User: How can a nanobody grip a site that mixes acidic side chains, oily patches and exposed backbone? The target is coenzyme PQQ synthesis protein D (PqqD) from Desulfocapsa sulfexigens.

Target: MIIKTQVYKLSKDVLRQEIDGETVLLDMKSENYFGLNDVGSHVLEMLQDGSNLDSLVSHLLSIYEIGKQQLEIDITELLQQLLDAGLISPS

Starting nanobody: QVQLQESGGGLVQAGGSLRLTCALSERIDNFKLVGWFRQPPGKEREFVASLRPSSGSTHYTDSVKGRFTISRDNAENTLYLQMNSLKTEDTAVYYCAALQRSSPDSHLAYFYWGQGTQVTVSS

Computed backbone of the complex, before any changes:
Amino acid sequence: MIIKTQVYKLSKDVLRQEIDGETVLLDMKSENYFGLNDVGSHVLEMLQDGSNLDSLVSHLLSIYEIGKQQLEIDITELLQQLLDAGLISPS
Amino acid sequence: QVQLQESGGGLVQAGGSLRLTCALSERIDNFKLVGWFRQPPGKEREFVASLRPSSGSTHYTDSVKGRFTISRDNAENTLYLQMNSLKTEDTAVYYCAALQRSSPDSHLAYFYWGQGTQVTVSS
């Protein structure tokens, strides 16, 4: 469950690389690989040092032409997917 | 469910050649990226080569440039890796991989993987 003010951080066991412009994540513990879309890549950059939902949404509103409510839904879903996959953790 | 199956691995002397084949259960054009990774003994899986179906563009890790060629046969849903001038350091399990296209409902996409095929290069 994603909490708006909870800081989340990229797991230390996750490596990031670029392959032909695609952001690819390797979870070294599970050896699973994941791709991210453009939104996911921006979120990931912010999660390296830790960020919460409110900060992510505030930053991404300056980049994307999307309503705040829809962006909050999209980023919440993304954070939940990352959390479920073990790629981020509460910090 | 997307399935990938590699074949063509084996034992080969240094300087030799092998051609790896990956049979995909669906059209290569359905994927954002297809490619080959390898896992050398005692090391993590590493990128080897990729092909972007939409453009036909290819990319290679530096250690294989000029020796390896990725290609495809769309009619047969098949991806290839031609490996020439093989070196002992090319010894690894080779994996075929395919990255699914992004969907509006998900920001996180899975790679689909084959079971791997062993390539052993002897001196």

Expert: It must cover nonpolar surface while finding partners for polar groups that lose their water. Every structure and outcome here comes from prediction rather than experiment. Numbering is sequential along each chain.

User: What happens to predicted affinity with F111→I in the binder's CDR3?

Expert: It falls. F111 rests against target V24, Y33 and F34, and the mutant has no reliable pose. Isoleucine probably cannot replace the ring's broad surface.

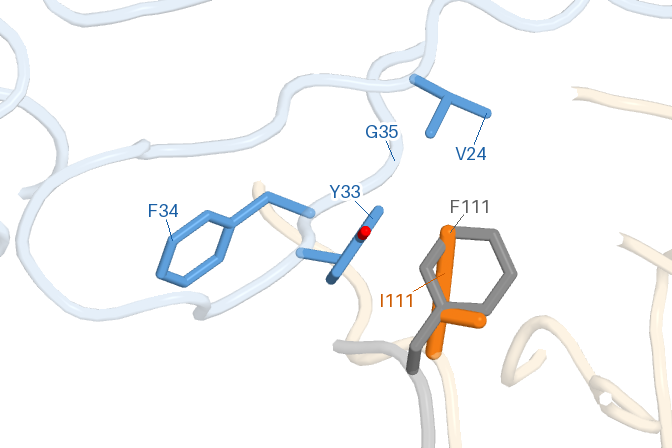
F111→I beside target V24, Y33 and F34, with the old side chain gray, the new orange and the target blue. Each close-up shows one of several predicted models, with close polar atoms joined by dashes; the text counts only contacts that most of the models share.

User: Rank L99→V against the best design so far: which is predicted to bind more strongly?

Expert: The starting design, by far. CDR3's L99 only grazes target E22 and G35, so its contacts don't explain why the mutant cannot be confidently placed.

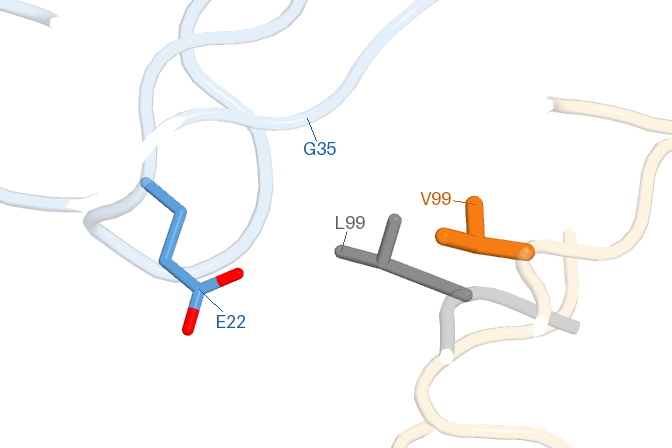
L99→V near target E22 and G35.

User: True or false: L99→Y weakens predicted binding.

Expert: True, and the pose is again uncertain. Smaller and larger replacements both lose, suggesting that leucine's shape supports the loop.

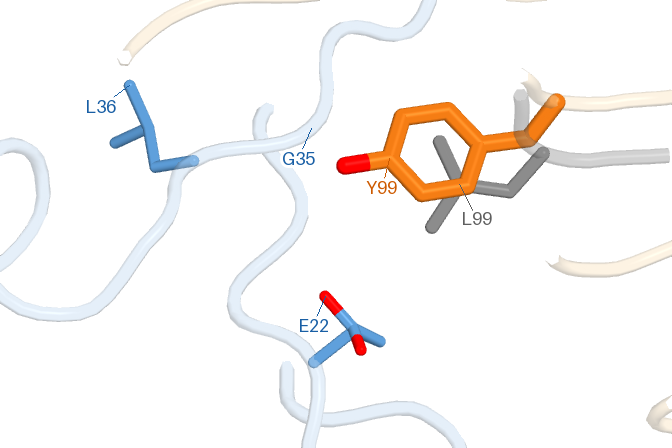
L99→Y near target E22, G35 and L36.

User: What happens with D29→S, S54→D, S106→I and A109→E together?

Expert: Predicted affinity rises, and all four carry forward. Positions 29 in CDR1 and 54 in CDR2 make no lasting target contact before or after. In CDR3, I106 gives up serine's hydrogen bond to target Q81. E109 keeps the backbone bond to target G35 and adds packing against G35 and L36, despite the like charge of nearby target E22. No single edit can take the credit.

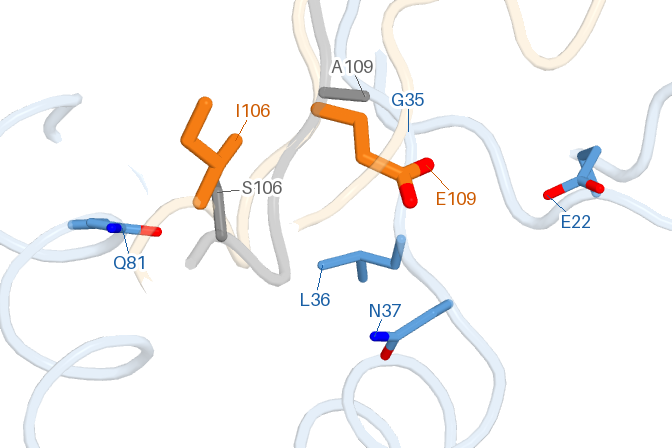
A109→E and S106→I with target E22, G35, L36 and Q81.

User: Which ranks higher, S102→E or the best design so far?

Expert: The best design so far is predicted to bind more strongly. CDR3's S102 merely brushes target N37, whereas glutamate packs against it and forms a hydrogen bond. Perhaps that doesn't repay the cost of partly burying a charge.

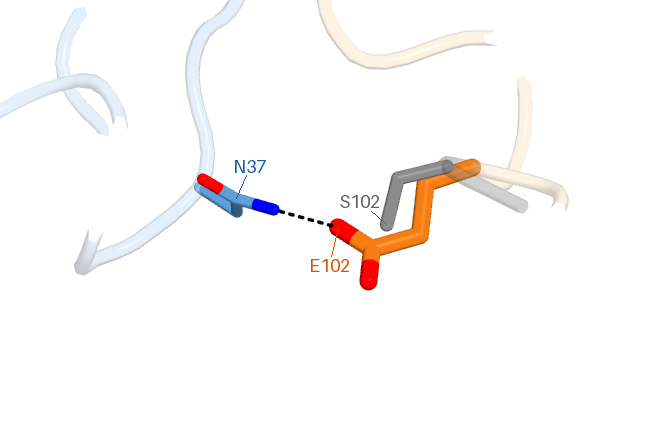
S102→E beside target N37.

User: True or false: with S50→Q, the nanobody is expected to bind less well.

Expert: True, much less well. CDR2's S50 hydrogen-bonds to target D20, while the mutant lacks a dependable pose. Glutamine may be too long for this space.

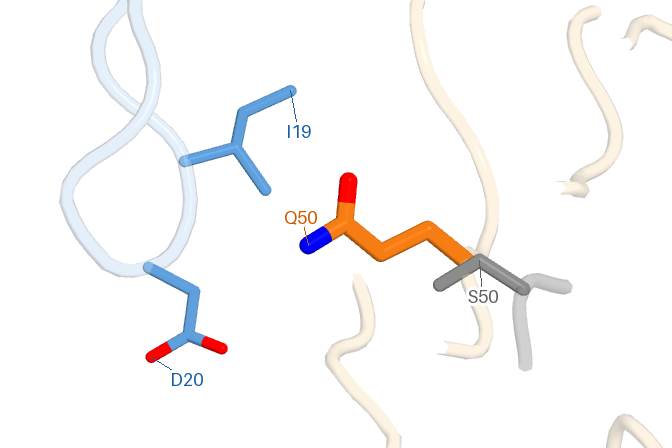
S50→Q near target I19 and D20.

User: What does K32→Y do?

Expert: Predicted affinity falls sharply. CDR1's K32 lies against target E22 and forms a salt bridge, which neutral tyrosine cannot supply. No convincing complex emerges.

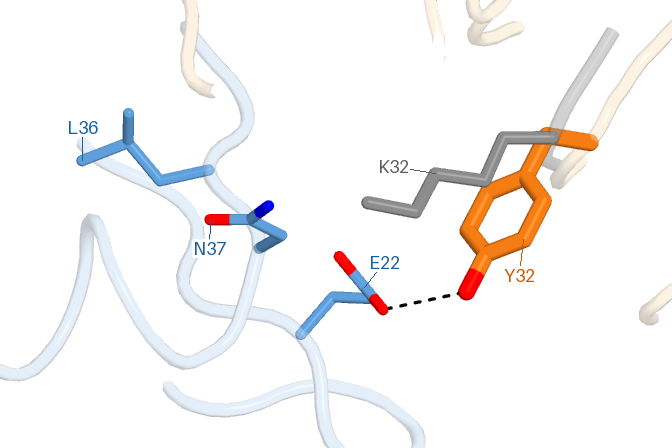
K32→Y with target E22, L36 and N37.

User: Rank S102→P against the best design so far.

Expert: The mutant is predicted to bind far more strongly, so P102 stays. Serine's faint touch on target N37 gives way to no steady contact. Elsewhere, binder F111 gains a backbone-to-backbone hydrogen bond with target Y33 as binder R45 loses its bond there, and binder D105 no longer sits near the like-charged target E77. Given glutamate's result, proline plausibly helps by restricting CDR3 to a suitable shape.

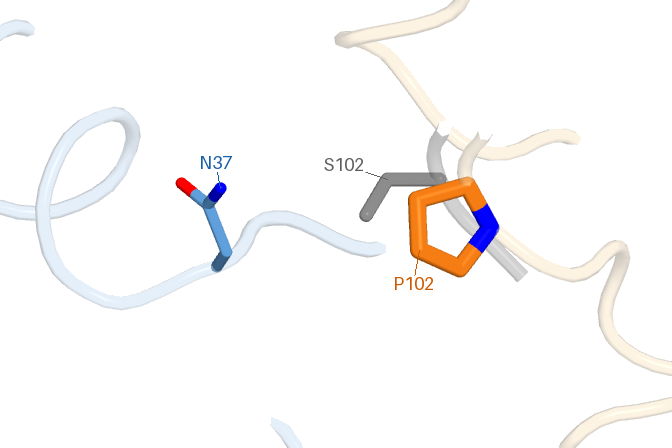
S102→P beside target N37.

User: True or false: K32→R lowers predicted affinity.

Expert: True, greatly. Arginine keeps the charge, but no trustworthy pose remains. With tyrosine also losing, the bridge to target E22 seems to need lysine's slim shape as well as its charge.

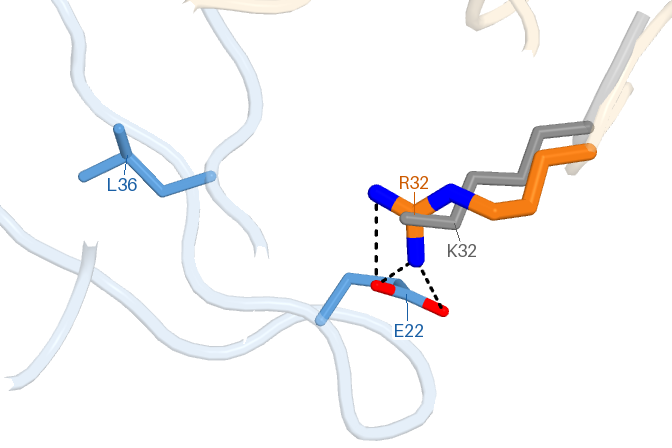
K32→R near target E22 and L36.

User: What happens with S50→R, D105→L, H107→N and E109→S?

Expert: Computed affinity drops steeply, leaving the pose unresolved. Beforehand, binder S50 bonds to target D20, binder D105 and H107 engage the target helix around Q81, and binder E109 pairs with target G35's backbone. The blame cannot be divided among the edits.

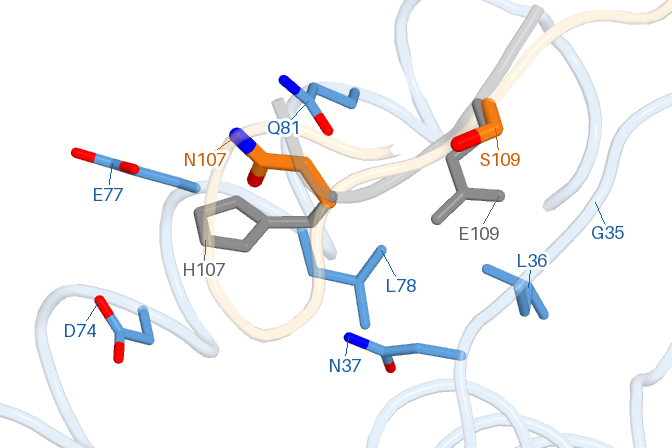
H107→N and E109→S with target G35, D74, E77 and Q81.

User: Which ranks higher, R52→S or the best design so far?

Expert: The best design so far, by a wide predicted margin. CDR2's R52 forms salt bridges with target D20 and E22 and hydrogen-bonds to D20's backbone. Serine has neither the reach nor the charge, which likely explains the mutant's uncertain placement.

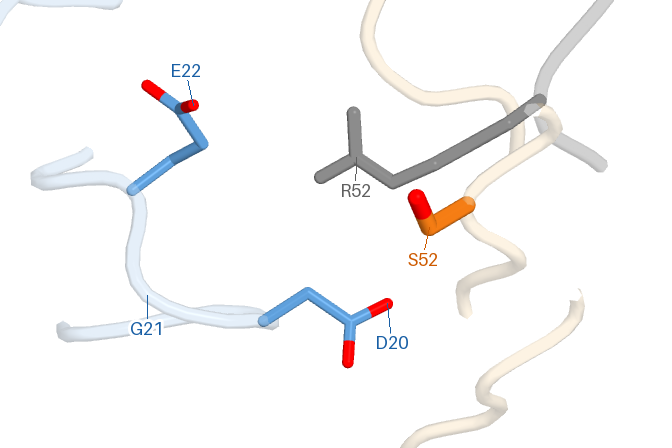
R52→S near target D20, G21 and E22.

User: True or false: L33→F weakens modelled binding.

Expert: False; it is predicted to bind about as well, and leucine stays. This CDR1 position already touches target D20. The ring also reaches target I19, but binder S50 loses its packing against D20, possibly an even trade.

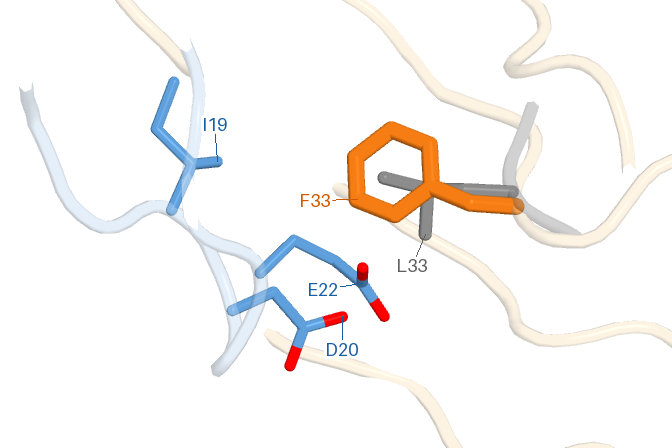
L33→F with target I19, D20 and E22.

User: What happens when L33→F comes with P104→G, I106→K and E109→K?

Expert: Predicted affinity falls heavily, with no credible pose. Binder P104 and I106 had only skimmed the target helix, while E109 paired with target G35. Since L33→F alone is neutral, the CDR3 edits are the likelier cause, even though they add positive charge near an acidic surface.

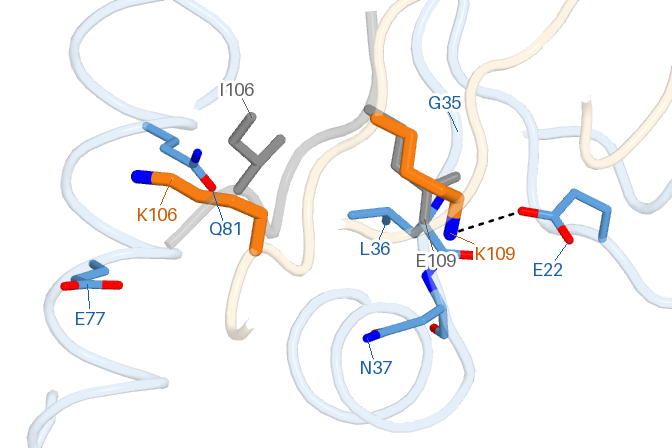
E109→K and I106→K with target E22, G35, E77 and Q81.

User: Rank H107→Y against the best design so far.

Expert: The best design so far has the stronger predicted binding. In CDR3, either ring lies against target D74, E77, L78 and Q81, but tyrosine hydrogen-bonds to D74 instead of E77. Histidine's size or bonding partner may suit this helix better.

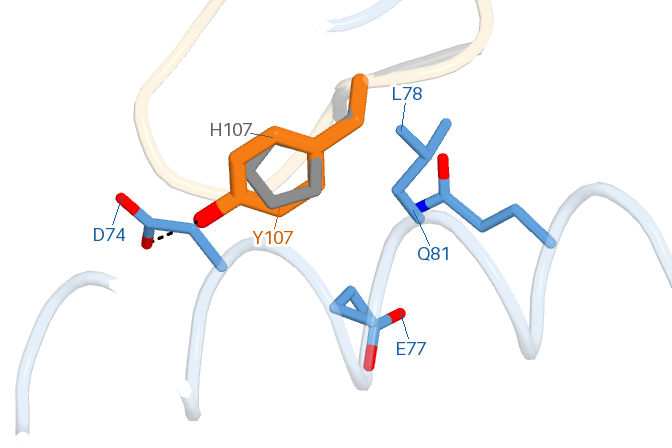
H107→Y against target D74, E77, L78 and Q81.

User: True or false: with S50→N, the nanobody is expected to bind less well.

Expert: False; predicted binding improves, and N50 is kept. Like serine, it touches and hydrogen-bonds to target D20, while binder L33 and L99 lose packing against target D20 and E22, respectively. These contacts don't explain the gain, though asparagine's amide may fit where the longer glutamine cannot.

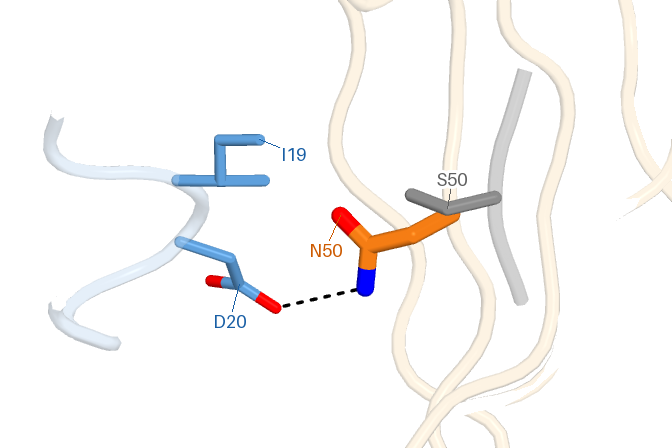
S50→N near target I19 and D20.

User: What does L33→T do?

Expert: Predicted affinity falls a long way. L33 now only grazes target D20 and E22, and threonine makes no stable contact. Binder F111 loses its backbone bond to target Y33, and binder D105 again approaches target E77. Since phenylalanine is tolerated, hydrophobic bulk here may brace the binding loops.

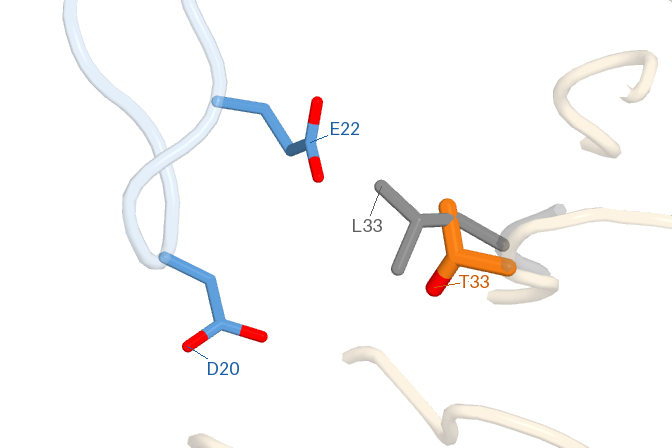
L33→T near target D20 and E22.

User: Which ranks higher, L108→F or the best design so far?

Expert: The best design so far is predicted to bind much more strongly. CDR3's L108 nestles among target F34, L36, Q81, L82 and L87. The mutant cannot be placed reliably, suggesting this mostly oily pocket is too tight for a ring.

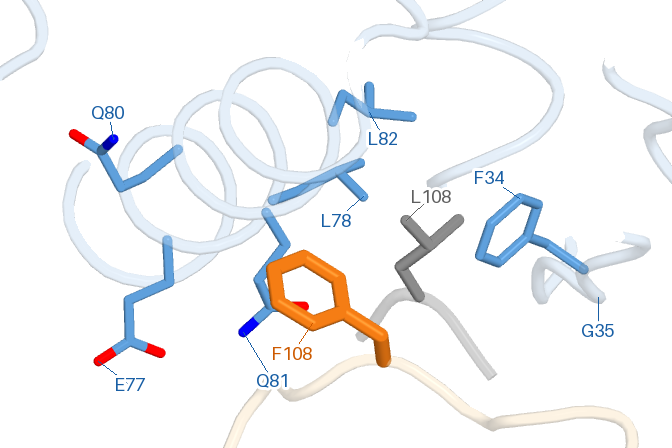
L108→F laid onto the earlier design's pose, with target F34, L78, Q81 and L82.

User: True or false: Y110→A reduces predicted affinity.

Expert: True, severely. CDR3's Y110 leans on target F34, whereas alanine holds no contact, so the lost aromatic packing is the probable cause.

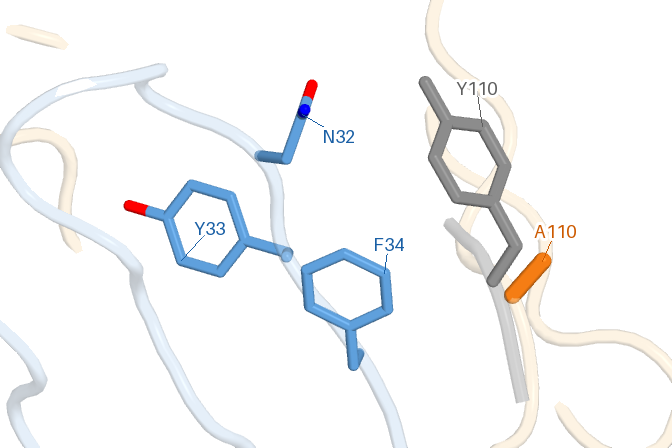
Y110→A beside target N32, Y33 and F34.

User: Which design is best overall?

Expert: The one carrying D29→S, S50→N, S54→D, S102→P, S106→I and A109→E. It is predicted to bind far better than the start, with a confidently modelled interface.

Final nanobody: QVQLQESGGGLVQAGGSLRLTCALSERISNFKLVGWFRQPPGKEREFVANLRPDSGSTHYTDSVKGRFTISRDNAENTLYLQMNSLKTEDTAVYYCAALQRPSPDIHLEYFYWGQGTQVTVSS

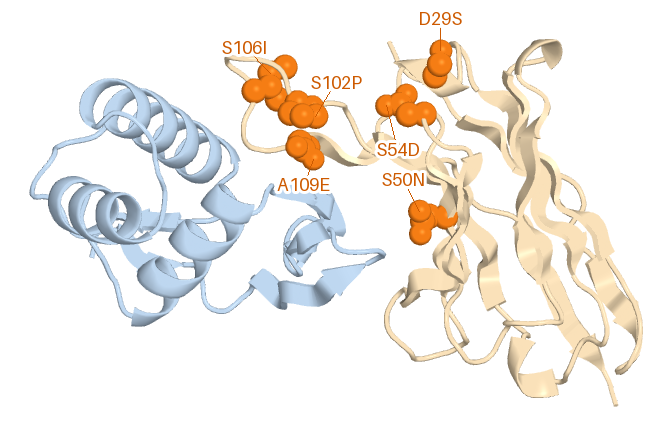
The final complex, with the target pale blue, the binder pale orange and side chains changed from the start as orange spheres.

User: What does this target want from a binder?

Expert: At target D20 and E22, the predictions favor lysine at binder position 32, arginine at 52 and asparagine's short amide at 50. Over target V24, Y33 and F34, they favor the aromatic pair at binder 110 and 111, alongside backbone pairing with target Y33 and G35. Binder L108 suits the hydrophobic pocket, and H107 the neighboring helix.

Binder positions with little direct contact matter too: the predictions prefer proline at 102, leucine at 99 and a bulky hydrophobe at 33. They argue against trimming the aromatics or R52, placing larger rings at 107 or 108, extending 50 beyond asparagine, and assuming that arginine can stand in for lysine.